Editing a nanobody against a Clostridium DUF2577 protein

A strand methionine, flanked by an aspartate and a proline, marked the site on this DUF2577 domain-containing protein from Clostridium; the sequence shown may be one domain of it. The binder was a 126-residue nanobody, numbered sequentially like the target rather than by an antibody scheme. All structures and outcomes here were computed, not measured.

Target: MDPYAKIIHSMRRQGAKNNPPGIYIGTITSPPPNLVIQVDDMPLYKDDILIADYLLSGYSRQVTITGGEGTAIEATNSDLNEGDTVVLMPTIDMQTWILLCKAVSL

Starting nanobody: QVQLQESGGGLVMTGGSLRLSCAVSGRTSDIKAFAWFRQAPGKEREFVSGMRAKYDYTYSADSVKDRFTISRDKTKNTVYLQMNSLKPEDTAVYYCAAQRSLLGFFFKPDDGYDYWGQGTQVTVSS

Predicted structure:
């Protein structure tokens, strides 16, 4: 079992009395632009998901280099691929699921 | 606001078939899923079958997955439950439900559904 799935199952058991779990683990089954992420037995579709902008292909930002001069471009090298394990957090009303990051087992 | 009204219940013999209808009225643009639940006397309400409102995805309880099929006709604004190979243990009041989230799937089935119908009785006899 995926270790993040074990954590989510434990949180679900404890929170069933009071609050829903805040963190869910999913697997990408279709990459952008037609994103589908499987969470347990439910596919989440792009209409259900907001993606953290740094996970999108082509995301970049300017950074100031300490001790040097000028600026540089920092670009993400984070593609969302089929089979990737991802971390999601639903909004409190559970109508929108925020895709926070990819996760890996070492 | 959404209103749900079930119909099509009744008495049916073991092995028979029945199709329940759920008339849906009101604004459905923010509905994420429809579902059928059932409650037998003296038992808790249980999930039967569900579907995503805008996507071709259905899911059913293991006890009915080979016998019951949920579907929707958007033109008639109606959700259906086709029940085949009925057994006496399928006897229950059947409820149509709708949710604006996926809370009912992931956390609390009864608390997660925003709209409920009044129910229709299905009785399966030998």
């Amino acid at each position: 079992m995926d270790p993040y799935a074990k954590i989510i199952h434990s949180m679900r058991r404890q929170g069933a009395k009071n609050n829903p779990p805040g963190i869910y683990i999913g697997t990408i089954t279709s990459p952008p632009p037609n994103l589908v992420i499987q969470v347990d037995d439910m596919p989440l579709y792009k209409d259900d998901i907001l993606i953290a902008d740094y996970l999108l292909s082509g995301y970049s930002r300017q950074v100031t280099i300490t001790g040097g001069e000028g600026t540089a471009i920092e670009a993400t090298n984070s593609d969302l691929n089929e089979g990737d394990t991802v971390v999601l957090m639903p909004t409190i009303d559970m109508q929108t699921w925020i895709l926070l990051c990819k996760a890996v087992s070492l | 606001q959404v209103q749900l009204q079930e119909s099509g219940g009744g008495l049916v013999m073991t092995g028979g078939s029945l199709r329940l209808s759920c008339a849906v009225s009101g604004r459905t643009s923010d509905i994420k899923a429809f579902a059928w639940f059932r409650q037998a006397p003296g038992k808790e309400r249980e999930f039967v079958s569900g579907m995503r409102a805008k996507y071709d995805y259905t899911y059913s309880a293991d006890s009915v997955k080979d016998r019951f099929t949920i579907s929707r006709d958007k033109t008639k604004n109606t959700v259906y439950l086709q029940m085949n190979s009925l057994k006496p243990e399928d006897t229950a009041v059947y409820y149509c439900a709708a949710q604006r989230s996926l809370l009912g799937f992931f956390f609390k089935p009864d608390d997660g559904y925003d709209y409920w119908g009044q129910g229709t009785q299905v009785t399966v006899s030998s």

That methionine, the target's Met42, initially lay against the binder's Arg52, Tyr57 and Tyr59 in CDR2 and Leu102, Phe105 and Phe106 in CDR3. Nearby, the binder's Lys32 in CDR1 and Arg52 formed salt bridges with the target's Asp48. Each variant was made from, and compared with, the best design so far, called the reference.

1. F106M ranked lower than the starting design. In CDR3, Phe106 had rested on the target's hydrophobic Tyr24, Val39, Met42 and Trp97, whereas methionine lay against the acidic Asp40 and Asp41. The binder moved, gaining a salt bridge from its Lys54 to the target's Asp47 but losing contacts made by its Phe105 and Phe107. A nonpolar side chain beside carboxylates was probably a poor exchange.

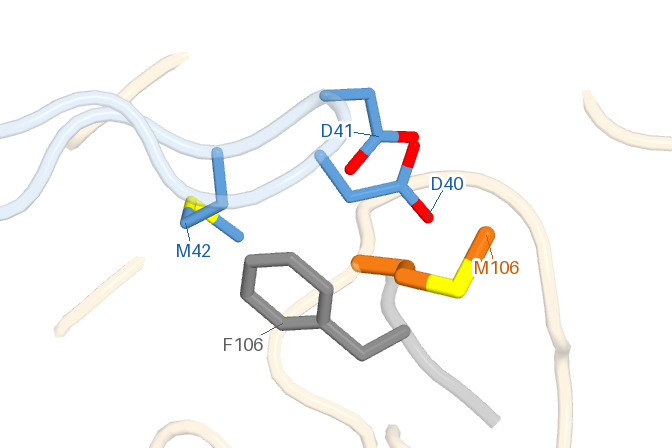
F106M near the target's Asp40, Asp41 and Met42, with the old side chain gray, the new one orange and target residues blue. Each close-up shows one of several predicted models, with close polar atoms joined by dashes; the description keeps to bonds found in a majority of the models.

2. With Y57V+F105S, the modelled interface deteriorated sharply, and the binder could not be placed reliably. Tyr57 had hydrogen-bonded to the backbone of the target's Asp41 and covered Met42 and Pro43, while Phe105 had touched Asp41 and Met42. Both edits removed aromatic surface, and this variant could not separate their effects.

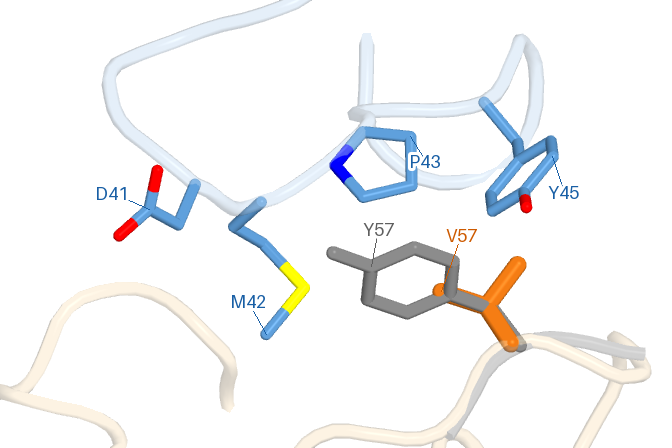
Y57V beside the target's Asp41, Met42, Pro43 and Tyr45.

3. Y55P+L102V+F106W scored far below the reference and gave no trustworthy pose. In CDR2, Tyr55 had leaned on the target's Tyr45 and hydrogen-bonded to Asp47, a bond proline cannot make. Leu102 had touched the target's Met42 and paired backbone to backbone with Met94. Valine's shorter reach or the bulk of Trp106 may also have mattered.

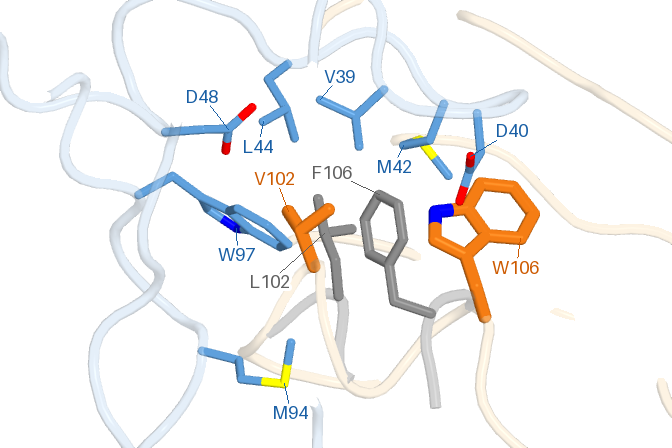
F106W and L102V among the target's Val39, Met42, Leu44, Met94 and Trp97.

4. Y55I+L102Y+F106I was predicted to diminish binding greatly, with no dependable placement of the binder. Isoleucine lacked the hydroxyl that Tyr55 had offered the target's Asp47, and tyrosine put a large, polar-tipped ring where Leu102 had met the target's Met42. With position 106 also altered, no single cause could be assigned.

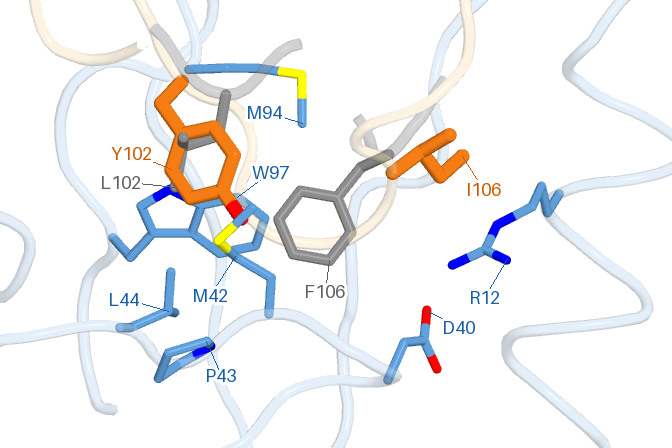
F106I and L102Y near the target's Met42, Pro43, Leu44, Met94 and Trp97.

5. K32D+Y55N+S101R was far inferior by the score, and its pose was uncertain. Lys32 had paired with the target's Asp48 and hydrogen-bonded to the backbone of Gln95, so aspartate there plausibly turned attraction into repulsion. The variant also lost the Tyr55 ring and put a long arginine where the small Ser101 had fitted against the target's Met94 and Gln95.

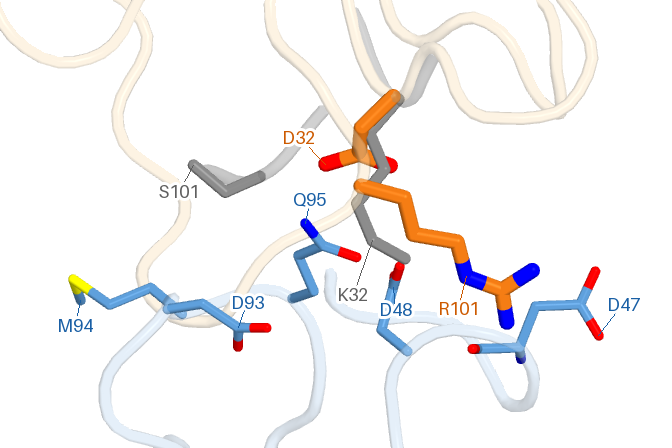
K32D and S101R near the target's Asp47, Asp48, Asp93, Met94 and Gln95.

6. Y57W+F106W ranked below the reference. Trp57 still covered the target's Met42 and Pro43 and reached Tyr45, but lacked tyrosine's hydrogen bond to the Asp41 backbone. Trp106 kept the target's Val39, Met42 and Trp97 but lost Tyr24. The larger rings apparently did not make up for these losses, even with a new bond from the binder's Tyr55 to the target's Asp47 backbone.

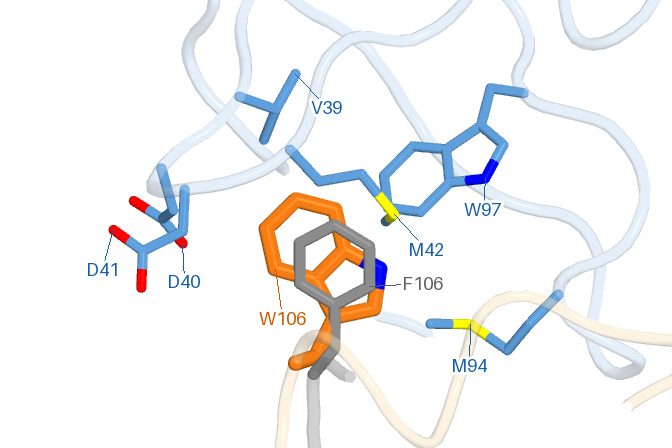
F106W beside the target's Val39, Asp40, Asp41, Met42, Met94 and Trp97.

7. A33V scored above the starting design and became the reference. Neither alanine nor valine at this CDR1 position touched the target consistently, and the binder's Phe107 lost its contact with the target's Pro20. The contacts did not explain the gain, though valine may have supported the neighbouring loops.

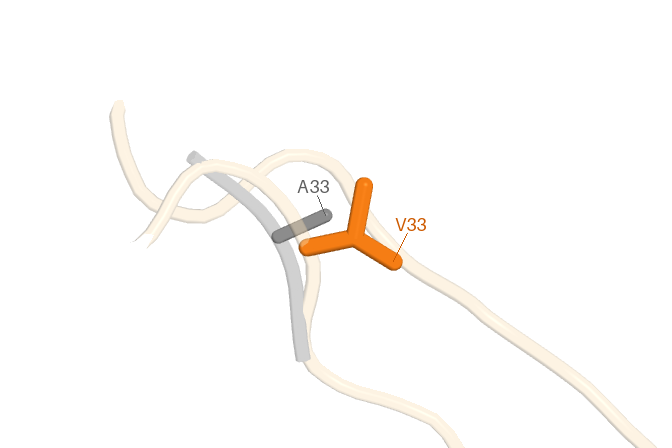
A33V, with no target residue close enough to be drawn.

8. Y57V, now alone, ranked far lower than the reference and left the binder without a credible pose. Valine could not supply Tyr57's hydrogen bond to the target's Asp41 backbone and offered much less surface to Met42 and Pro43. This edit could therefore have been enough to cause the drop in variant 2.

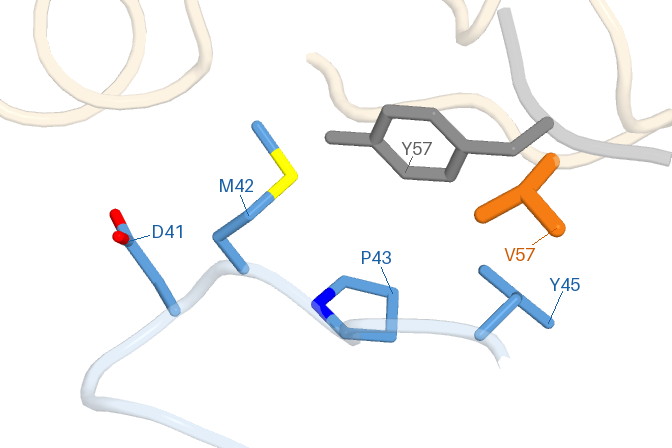
Y57V with the target's Asp41, Met42, Pro43 and Tyr45.

9. Q99M+F106G scored about level with the reference and was not kept. Position 99 in CDR3 made no lasting target contact with either side chain. Glycine gave up Phe106's hydrophobic patch, only grazing the target's Asp41 and Met42. The binder resettled, bringing its Val33 onto the target's Met42, Arg52 onto Pro43 and Tyr59 onto Asp41, while some other CDR2 contacts lapsed. The new arrangement seemed to compensate for the missing ring.

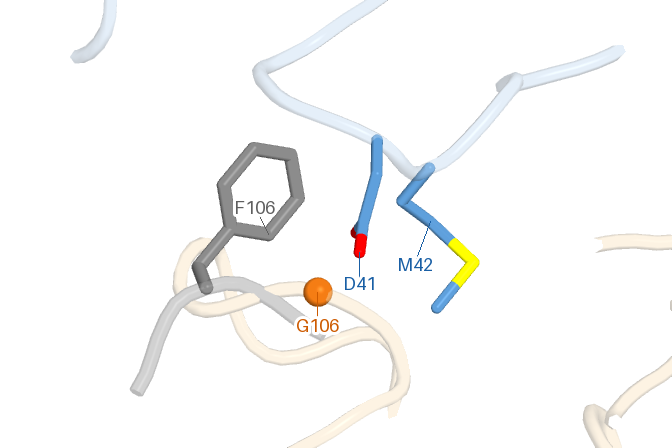
F106G beside the target's Asp41 and Met42.

10. L102F+K108D was predicted to diminish binding severely, and no convincing pose emerged. Phenylalanine may have crowded the spot where Leu102 met the target's Met42 and Met94. Lys108 had only brushed the target's Arg13, which made position 102 the likelier cause, although the charge reversal was not tested separately.

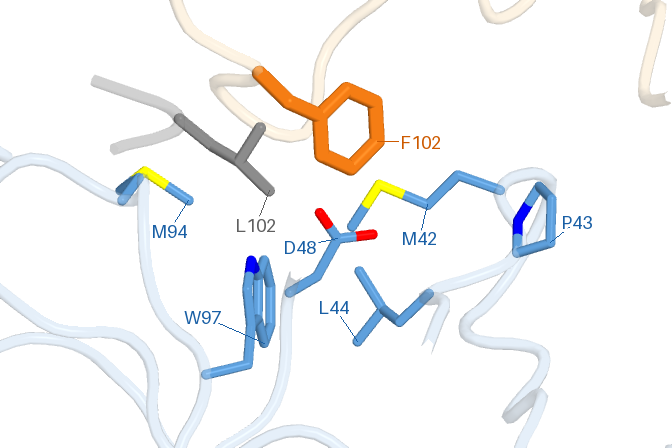
L102F among the target's Met42, Pro43, Leu44, Asp48, Met94 and Trp97.

11. K54R+R100N+D111Y was inferior by the score. In CDR2, Lys54 had formed a salt bridge with the target's Asp47, which arginine scarcely reached despite its matching charge. Position 100 stayed marginal to the target's Gln95, and Tyr111 exchanged aspartate's faint contact with the target's Lys17 for one with Ala16. The binder's Arg52 also lost its bond to the target's Pro43 backbone, so weaker polar pairing was a plausible cause.

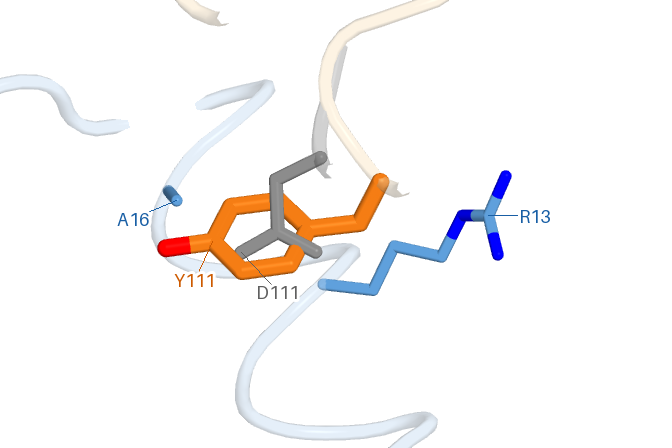
D111Y near the target's Arg13 and Ala16.

12. With R100K+L103P+F106G, the modelled interface improved, and all three edits were carried forward. Lys100, like arginine, merely skimmed the target's Gln95. Pro103 touched the target's Met94 more lightly than leucine had, and Gly106 vacated the hydrophobic patch. The binder shifted much as in variant 9, with Val33 on the target's Met42, and its Phe107 now lay across the target's Asp41, Met42 and Pro43. Rigid proline and flexible glycine may have reshaped CDR3 favorably, but no edit could be credited alone.

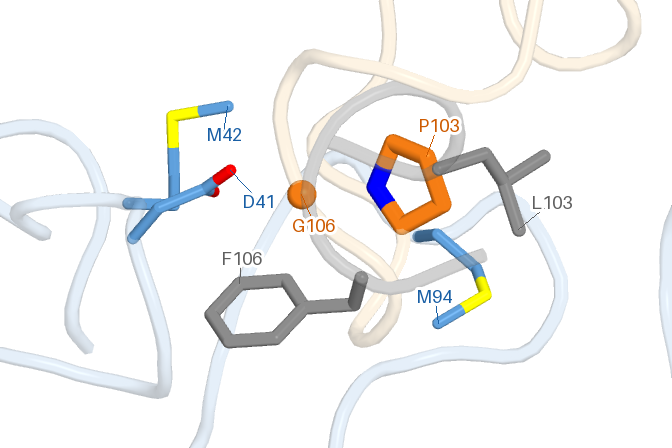
F106G and L103P near the target's Asp41, Met42 and Met94.

13. Q99M left the ranking essentially unchanged and was set aside. Glutamine had made no consistent target contact, and methionine only just reached the target's Met42, apparently too lightly to matter.

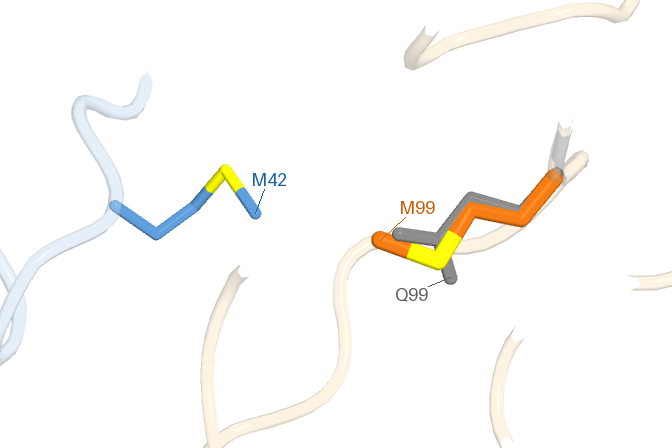
Q99M beside the target's Met42.

14. P103I+G104R scored below the reference. Ile103 lay against the target's Tyr24, Val39, Met42, Leu44 and Trp97, far more than proline had, and Arg104 met Met94. However, the binder moved, and its Leu102 lost a backbone hydrogen bond to the target's Trp97, though Lys100 gained one to Gln95. Losing the proline and glycine may have cost more in loop shape than the added packing returned.

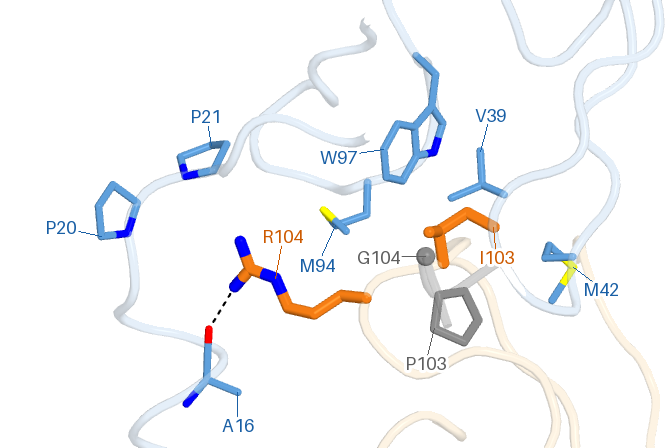
P103I and G104R near the target's Pro20, Pro21, Val39, Met42, Met94 and Trp97.

15. F105M ranked alongside the reference and was not adopted. In this arrangement Phe105 no longer had a regular partner on the target, and methionine only brushed the target's Asp41, so little changed at the interface.

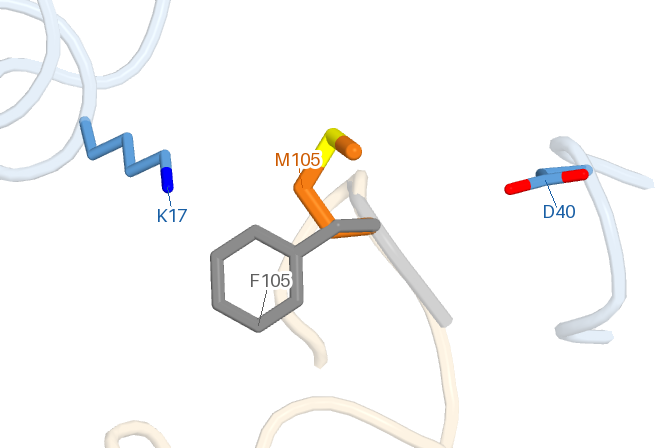
F105M near the target's Lys17 and Asp40.

16. With Y59F+G104H+F107Y, the modelled interface deteriorated. His104 touched the target's Tyr24 and hydrogen-bonded to Asp40, but Phe59 lost tyrosine's contact with Asp41. Tyr107 kept only a faint touch on the target's Asp41, where Phe107 had made a backbone hydrogen bond and also covered Met42 and Pro43. The binder's Val33 came off the target's Met42, and Arg52 off Pro43. A gain at the edge seemingly failed to offset these central losses.

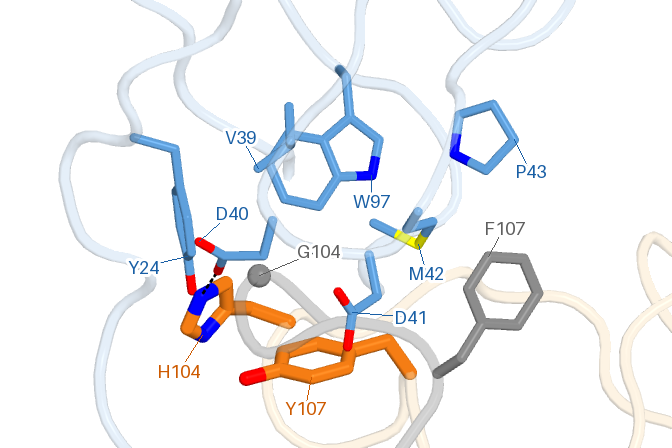
G104H and F107Y near the target's Tyr24, Asp40, Asp41, Met42 and Pro43.

17. Q99M+F105S was superior by the score and became the reference. Met99 lightly touched the target's Met42, while Ser105, like the phenylalanine before it, had no stable target contact. Since Q99M alone had been neutral, the gain pointed to F105S or to the pairing. The contacts did not explain it, though replacing an idle hydrophobic ring with a small polar group may have helped.

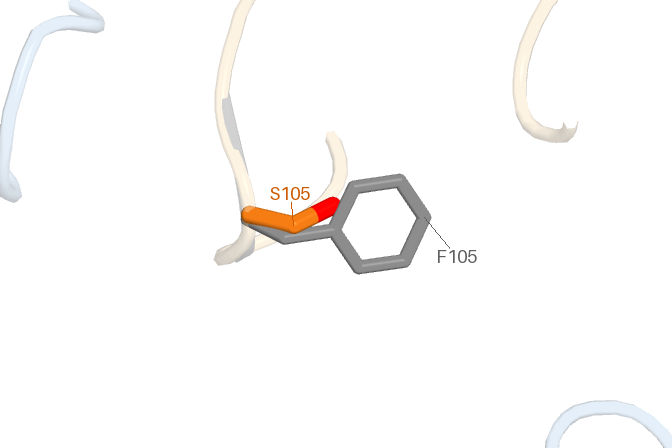
F105S, with no target residue close enough to be drawn.

This last variant was the best overall. Carrying A33V+Q99M+R100K+L103P+F105S+F106G, it ranked far higher than the starting design, and its interface was predicted with confidence.

Final nanobody: QVQLQESGGGLVMTGGSLRLSCAVSGRTSDIKVFAWFRQAPGKEREFVSGMRAKYDYTYSADSVKDRFTISRDKTKNTVYLQMNSLKPEDTAVYYCAAMKSLPGSGFKPDDGYDYWGQGTQVTVSS

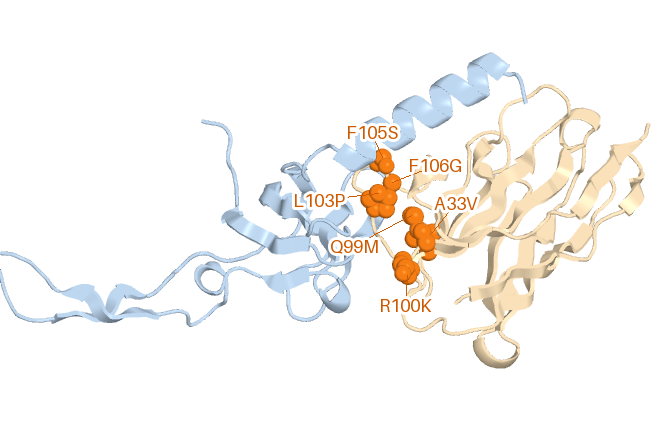
The final complex, with the target pale blue, the binder pale orange and side chains that differ from the start as orange spheres.

The predictions favored a binder that surrounded the target's Met42 with nonpolar side chains: Val33, Leu102 and Phe107. Leu102 also reached the target's Leu44 and used its backbone to bond with Met94 and Trp97, beside a small Ser101. Tyrosine at binder position 57 had the most direct support, covering the target's Pro43 and hydrogen-bonding to Gln38 and the Asp41 backbone. The target's acidic residues were met by positive Lys32 and Arg52 at Asp48, and by the tyrosines at 55 and 59 at Asp47 and Asp41, respectively.

The predictions disfavored valine at binder position 57 and methionine at 106. Every variant replacing Lys32, Tyr55 or Leu102 also fell steeply, though always with other edits present. Filling the target's patch around Tyr24 and Trp97 was no guarantee of a gain: the favored CDR3 had proline, glycine, serine and glycine at positions 103 to 106, and added bulk there was best avoided.